A binder for this site on 7-carboxy-7-deazaguanine synthase (QueE) from Hyperthermus butylicus faced a problem of mixed chemistry. Prolines and other nonpolar residues, mostly in loops, lay among glutamates, arginines and a lysine, so a partner had to cover hydrophobic surface while accommodating charges of both signs.

The target sequence was: MSRSARRKTSALNTVLRVVEVFASIQGEGPFTGTYSVFVRLAGCNLRCPFCDTRYAWSLEAGKPLGVEELVEEIARYEPSLVVITGGEPLLQRHPLNSLVEGLESLGLRVQLETNGILPAPARDEQLWRVYHVVSPKDVPVRVPGAKLHPSWVDYARATGRAWFKFLVANEQHVREVAEYVAKLGIPRSRVYIMPLTPEKLDMKELLELHSRIASLAVKWRLNFSPRLHLLVQLP

The starting design, a 99-residue minibinder, was: SEFLRLAKIYQRAAERALREGDYEKAVYYLYLVAELALEKGDLELAIEYLEKAAEIAQRANLRELEARVYELLARVYEALGDKEKAEEYRRKAEEIREG

Folding the sequences together gives this model.
């Protein structure tokens, strides 16, 4: 009996609420430039004023898809990376662990995007073995209720599978990020700053923001995350 | 200048948000313009944008953002040496945080 057949049977009744599935390039963080399939899960525990994916906030925005069916759909793209995003994917933690199990049984690499409010994976979760890009919203952007769960720092230290990505608009924000990560003991090699990017910017504006924030990253000895998909006009 | 170009980006984003009736986004971007102005040392410009942000936040009942705007106004008036206004805005922010 193949692993694929057994996983299909075990995941038969597990359902995720999915907003969209599409192929693109990972435009942000440590895996920038990777051919990826994005799985956007419905539901979010934040209402960031600058959010560019507000259509994923409500759980009702997602279509119910069986995990087995979703694994098959993703596999047809032959991705180099599967990016699970949302909303906040950890709101659907139980079926998400089933999805990860199915994807890993096919040898597919998985990266989760999370705002870090909910706890990091436990050792017995399938999510323990995947990559995580954690985007705290408490500092510097100070979204109410966005406190980073301390387990993410412990998880990053224990596994080396988590990176921290911060939206910044100016140097004061970068200073705050530097102080925050130093206080938490997060090494600079795990920290990315990314331009806080309004919707509907033209290319000149996009390059201006990227240039400024990249210059600040060099000055403060932090990693820079682009929004590469915006620069190359991909979803 | 680089400051003016960046401030213009967020200013235009705020104007777009206002036209769309997204007052939370509008206040947030005006706050960012003011932070850029303060970073450059243009305290008058910072106050201009923060007073606009405060008015919108108050009218739209955006209590958390209103408190943040008052906190930044207090910092700007402190930098101006106006201790009375700085304390006034600190009190306003505290009243929102306590209520």
């Amino acid at each position: 009996m193949s692993r694929s057949a057994r996983r299909k049977t075990s995941a038969l009744n597990t359902v995720l609420r999915v907003v969209e599935v599409f192929a693109s390039i990972q435009g942000e963080g440590p895996f920038t430039g990777t051919y990826s399939v994005f799985v956007r899960l419905a539901g979010c525990n934040l209402r960031c004023p600058f959010c560019d994916t507000r259509y994923a906030w409500s759980l009702e925005a997602g279509k119910p898809l069986g995990v087995e069916e979703l694994v098959e759909e993703i596999a047809r793209y032959e991705p180099s990376l599967v990016v699970i995003t949302g909303g906040e994917p950890l709101l659907q933690r139980h079926p998400l662990n089933s999805l990860v199990e199915g994807l890993e049984s096919l040898g597919l690499r998985v990266q989760l995007e999370t705002n870090g409010i909910l706890p990091a994976p436990a050792r017995d979760e399938q999510l323990w073995r995947v990559y995580h890009v954690v985007s705290p919203k408490d500092v510097p952007v100070r979204v109410p209720g966005a406190k980073l769960h301390p387990s993410w720092v412990d998880y990053a230290r224990a596994t080396g599978r988590a990176w921290f990505k911060f939206l910044v608009a100016n140097e004061q924000h970068v200073r705050e990020v530097a102080e925050y990560v130093a206080k938490l003991g997060i090494p600079r090699s795990r920290v990315y700053i990314m331009p806080l990017t309004p919707e509907k910017l033209d290319m000149k504006e996009l390059l201006e923001l990227h240039s400024r924030i990249a210059s600040l990253a060099v000055k403060w000895r932090l990693n820079f995350s682009p929004r590469l998909h915006l620069l190359v006009q991909l979803p | 200048s680089e400051f003016l170009r960046l401030a213009k980006i967020y200013q235009r984003a705020a104007e777009r948000a206002l036209r769309e009736g997204d007052y939370e986004k509008a206040v947030y971007y005006l706050y960012l313009v003011a932070e850029l102005a303060l970073e450059k040392g243009d305290l008058e410009l910072a106050i201009e944008y923060l007073e606009k942000a405060a008015e919108i936040a108050q009218r739209a009942n955006l209590r958390e953002l209103e408190a943040r705007v008052y906190e930044l106004l207090a910092r700007v008036y402190e930098a101006l040496g106006d201790k009375e206004k700085a304390e006034e805005y600190r009190r306003k922010a505290e009243e929102i945080r306590e209520g």

All structures and changes in binding described here were computed, and none was measured in a laboratory.

At the outset, the binder's first helix laid Leu6, Ile9, Tyr10 and Ala13 against a target surface that included Ala169, Pro198, Leu201 and Leu209. Its second helix placed Tyr28 on the target's Pro49 and Phe50, and its fourth reached the target loop bearing Val141 and Arg142. In each round, a script made substitutions in the best design so far, the incumbent.

In the first round, the E20K/V27I/L38E variant was predicted to bind slightly more weakly than the starting design. Glu20, in the binder's first helix, had formed a salt bridge with target Lys200, whereas the lysine only grazed that residue and Glu199. Positions 27 and 38 made no lasting contact, but binder Glu24 lost its packing against target Pro49, and binder Arg68 its hydrogen bond to the target's Val141 backbone. No single substitution could be blamed, and none was kept.

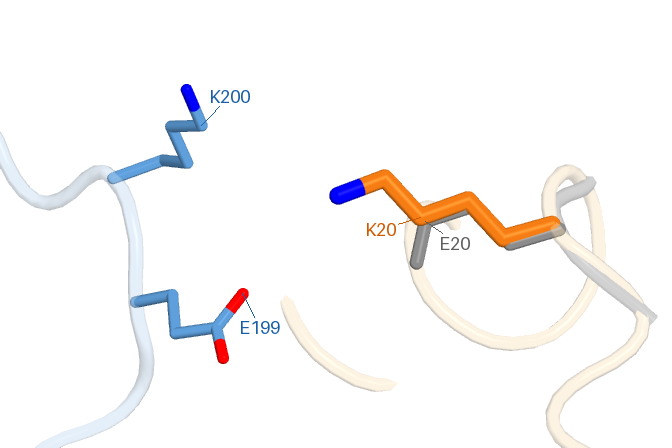
E20K beside target Glu199 and Lys200, with the old side chain in gray, the new one in orange and target residues in blue. These views use one predicted model apiece and draw its polar contacts as dashes; the text counts only contacts that most of the models share.

After E20K/E78R, in the second round, the binder showed a slight gain in predicted affinity. This time Lys20 formed a salt bridge with target Glu199, exchanging a basic partner for its acidic neighbor. Arg78, in the binder's fourth helix, stayed clear of the target, and binder Tyr28 lost a hydrogen bond to the target's Val141 backbone. The new ion pair may have helped, although E20K had also accompanied a slight loss. This variant became the incumbent.

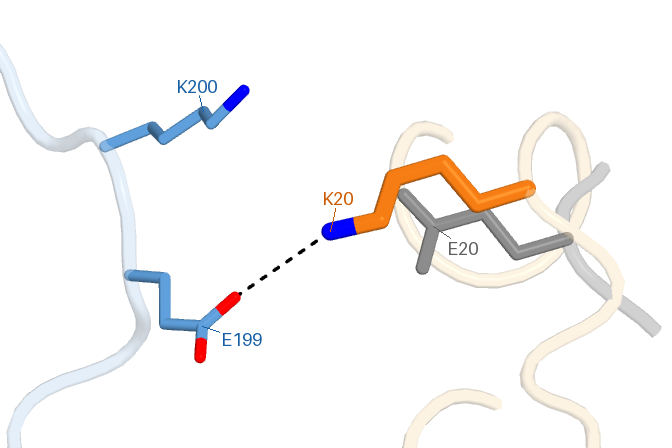
E20K with target Glu199 and Lys200.

Where E64D/R78E was made, in the third round, computed affinity was preserved. Aspartate at position 64 of the binder's fourth helix rested against target Pro144 as glutamate had, suggesting that this contact did not need the extra methylene. Position 78 engaged nothing on the target with either charge. The incumbent stood.

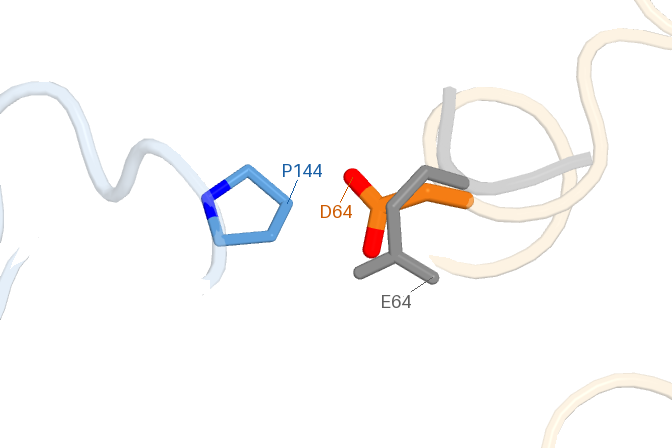
E64D beside target Pro144.

Engineered into the incumbent in the fourth round, R75K/R78E left modelled binding about the same. Neither fourth-helix position held a steady contact before or after. Elsewhere, binder Ile9 reached target Glu208 and binder Lys25 hydrogen-bonded to the target's Cys51 backbone, while binder Glu35 ceased to pack against target His173. The substitutions were not retained.

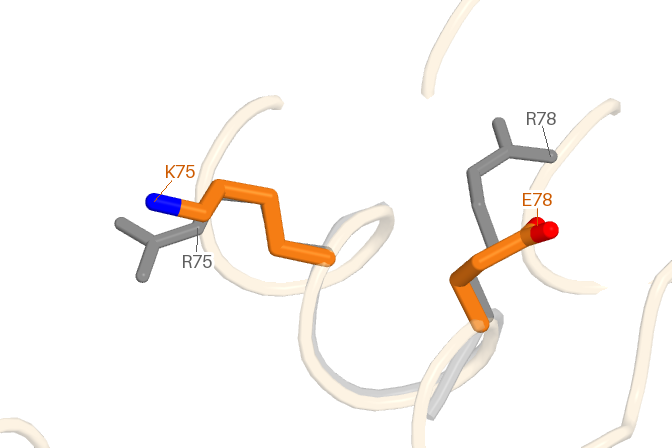
R75K and R78E, with no target residue near enough to be drawn.

Calculations in the fifth round indicated that A67E/R78E was neutral toward complex formation. The pair made the fourth helix more acidic, but at positions that did not engage the target, which probably explained the tolerance. Small shifts elsewhere, including loss of the hydrogen bond from binder Arg68 to the target's Arg142 backbone, had no evident net cost. The incumbent remained.

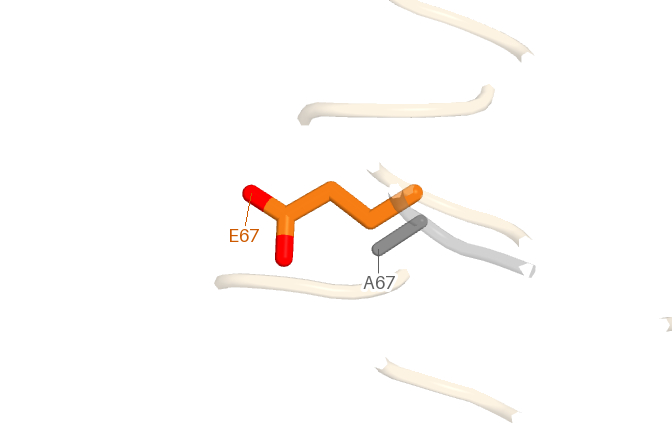
A67E, with no target residue close enough to show.

R16A/R78E, in the sixth round, appeared detrimental to predicted binding. Arg16 of the binder's first helix had hydrogen-bonded to the backbone of target Glu199 and lain against Lys200; alanine, short and without a side-chain donor, did neither. Since R78E had been tolerated in the preceding rounds, truncation of Arg16 was the likelier cause, though contacts also shifted along the second and fourth helices. The variant was discarded.

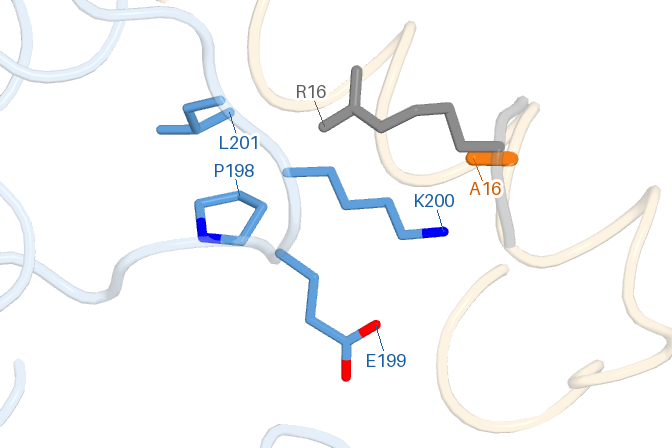
R16A with target Pro198, Glu199, Lys200 and Leu201.

The Y29F/R78E variant of the seventh round was expected to bind slightly more weakly than the incumbent. Phenylalanine at position 29, in the binder's second helix, kept the ring against target Pro198, and position 78 again made no contact. The tyrosine hydroxyl may have contributed something, but the contacts did not explain the difference. Neither substitution was kept.

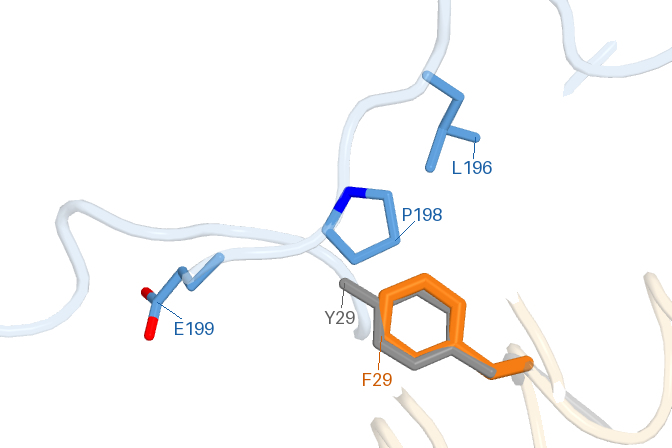
Y29F with target Leu196, Pro198 and Glu199.

After E24D/R78E, in the eighth round, the binder showed a gain in computed affinity. Glu24, in its second helix, had only brushed target Pro49 and Arg54. The shorter aspartate packed against the proline and formed a salt bridge with the arginine, which gave up its pairing with binder Asp22. Binder Leu36 also met target Asn170. Removing a methylene apparently placed the carboxylate better, whereas R78E had accompanied no earlier gain. The new incumbent carried Lys20 and Asp24, with the original Glu78 restored.

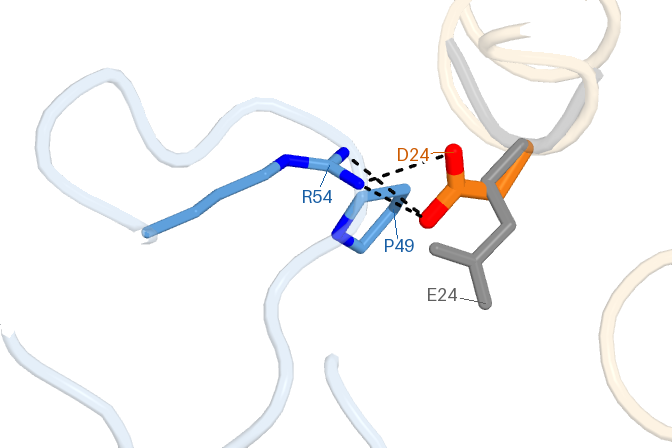
E24D beside target Pro49 and Arg54.

Where D24E/R63E was made, in the ninth round, predicted affinity slipped. The restored glutamate still lay against target Pro49 but lost the salt bridge to Arg54, which returned to binder Asp22. Binder Leu65 also withdrew from that proline. Position 63, in the fourth helix, had no stable contact in either form, so the loss more plausibly arose at position 24. The incumbent was retained.

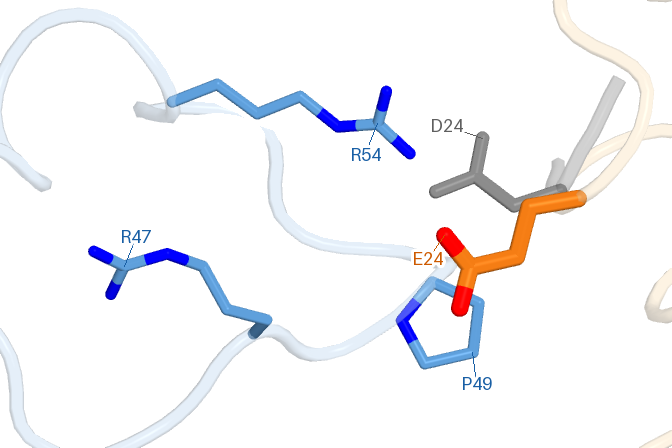
D24E with target Arg47, Pro49 and Arg54.

Introduced in the tenth round, D24E/R68E loosened modelled binding. Position 24 again surrendered its salt bridge. In the binder's fourth helix, Arg68 had donated hydrogen bonds to the backbone of target Val141 and Arg142; glutamate kept only the packing against Arg142. Despite the opposite charges, no salt bridge formed there. The two substitutions' shares in the loss could not be separated, and both were dropped.

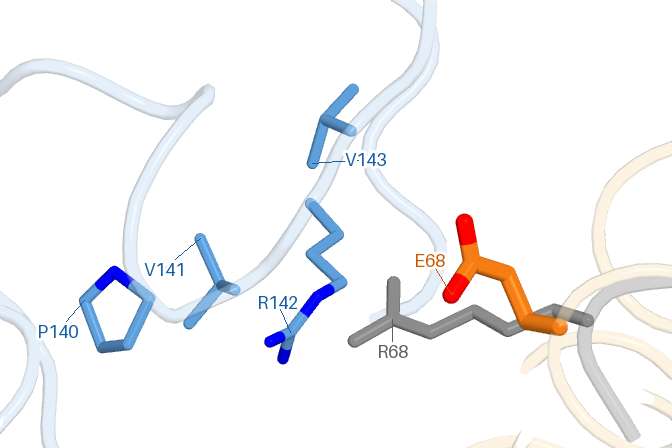
R68E with target Pro140, Val141, Arg142 and Val143.

Calculations in the eleventh round indicated that D24E/E71D disfavored complex formation. Binder Glu24 scarcely reached target Pro49 and did not pair with Arg54, while position 71, in the fourth helix, stayed out of contact. D24E had now accompanied a loss with three different partners, strengthening the inference that side-chain length mattered here even at constant charge. The incumbent was unchanged.

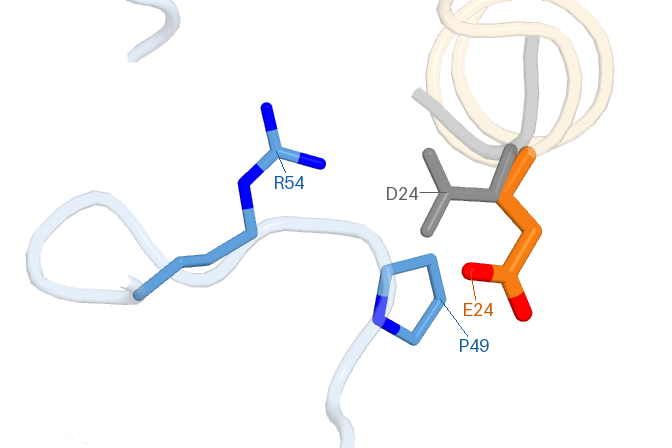
D24E beside target Pro49 and Arg54.

L18K/L38E/R68L, in the twelfth round, appeared beneficial to predicted binding. Binder Leu68 gave up the arginine's backbone hydrogen bonds but still packed against target Arg142, which gained a salt bridge with binder Glu35, although the like charge of binder Arg75 now lay nearby. Binder Glu39 also settled against target Glu171. Replacing a cation with a nonpolar group beside Arg142 may have freed it to form the new pair. Binder Lys18 and Glu38, like the leucines they replaced, made no steady contact, but indirect effects could not be excluded. All three substitutions passed into the new incumbent.

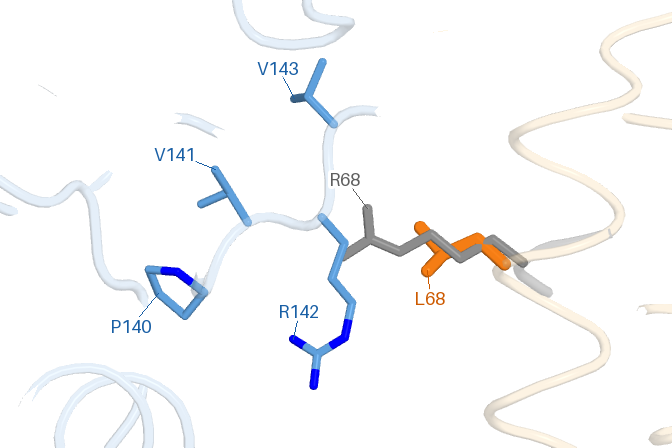
R68L with target Pro140, Val141, Arg142 and Val143.

The R16H variant of the thirteenth round was predicted to bind on par with the incumbent. Histidine lost the hydrogen bond to the target's Glu199 backbone and only skimmed Lys200. However, binder Arg12 gained a hydrogen bond to the backbone of that lysine, and binder Ile9 met target Pro198. The replacement bond, not seen with alanine at position 16, may have offset the loss. The incumbent kept its arginine.

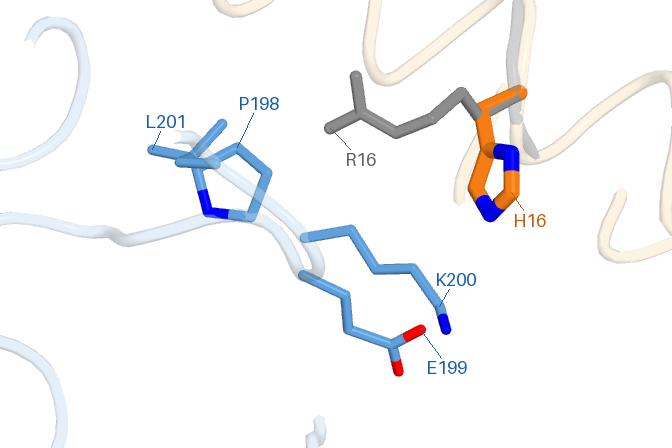
R16H with target Pro198, Glu199, Lys200 and Leu201.

After R5V/Y10V, in the fourteenth round, the binder showed a loss in computed affinity. In its first helix, Arg5 had packed and formed a salt bridge with target Glu208, while Tyr10 had covered target Ala169 and Pro198 and hydrogen-bonded to the Leu196 backbone. The small, nonpolar valines reproduced none of this, and binder Leu6 lost its hold on target Leu209 and Arg212. Either substitution could have been responsible, and neither was kept.

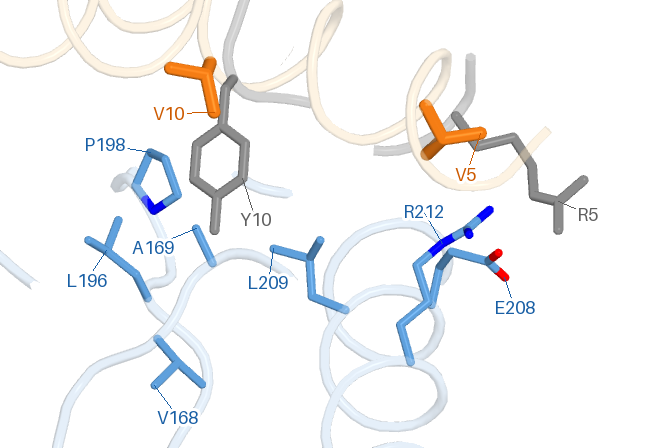
Y10V and R5V with target residues including Ala169, Leu196, Pro198, Glu208 and Arg212.

The best design was thus the incumbent from the twelfth round, which carried L18K/E20K/E24D/L38E/R68L. It was predicted to bind far better than the starting design, and its interface was modelled with confidence.

Its sequence was: SEFLRLAKIYQRAAERAKRKGDYDKAVYYLYLVAELAEEKGDLELAIEYLEKAAEIAQRANLRELEALVYELLARVYEALGDKEKAEEYRRKAEEIREG

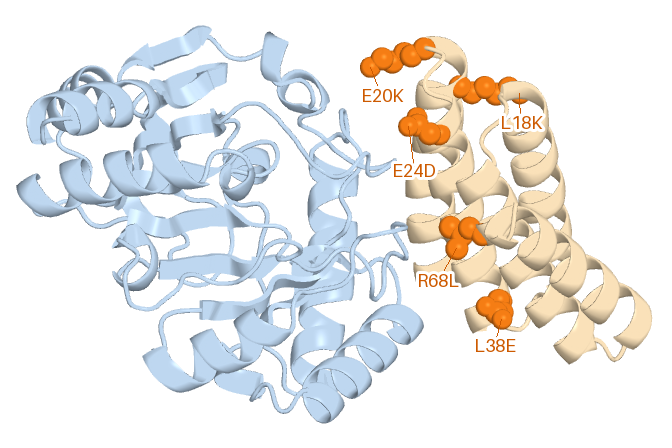
The whole final complex, with the target in pale blue, the binder in pale orange and side chains that differ from the start as orange spheres.

The predictions favored a binder with a nonpolar center and well-placed charges around it. Binder Leu6, Ile9, Tyr10, Ala13, Tyr28, Tyr29 and Leu32 covered the target's hydrophobic patches, although most of these were never varied. Around them, binder Glu2 and Glu39 paired with target Arg212, binder Arg5 and Arg12 with target Glu208 and Glu205, and binder Lys25 with target Glu199. The best-supported preference was for a short acid at position 24, facing target Pro49 and Arg54. Beside target Arg142, the favored arrangement was leucine at 68 with glutamate at 35, reached together with binder Lys18 and Glu38. Position 16 accepted arginine or histidine, and 64 either acid. The case for binder Lys20 was weaker, since its salt bridge did not persist in the final complex.

The changes to avoid, each tested only in combination, were lengthening the acid at 24, cutting 16 back to alanine, placing valines at 5 and 10 and, more mildly, removing the hydroxyl at 29. Altering charge at positions that did not engage the target, such as 67 and 78, seemed to offer little; the predictions favored side chains whose length and charge together suited the target group they faced.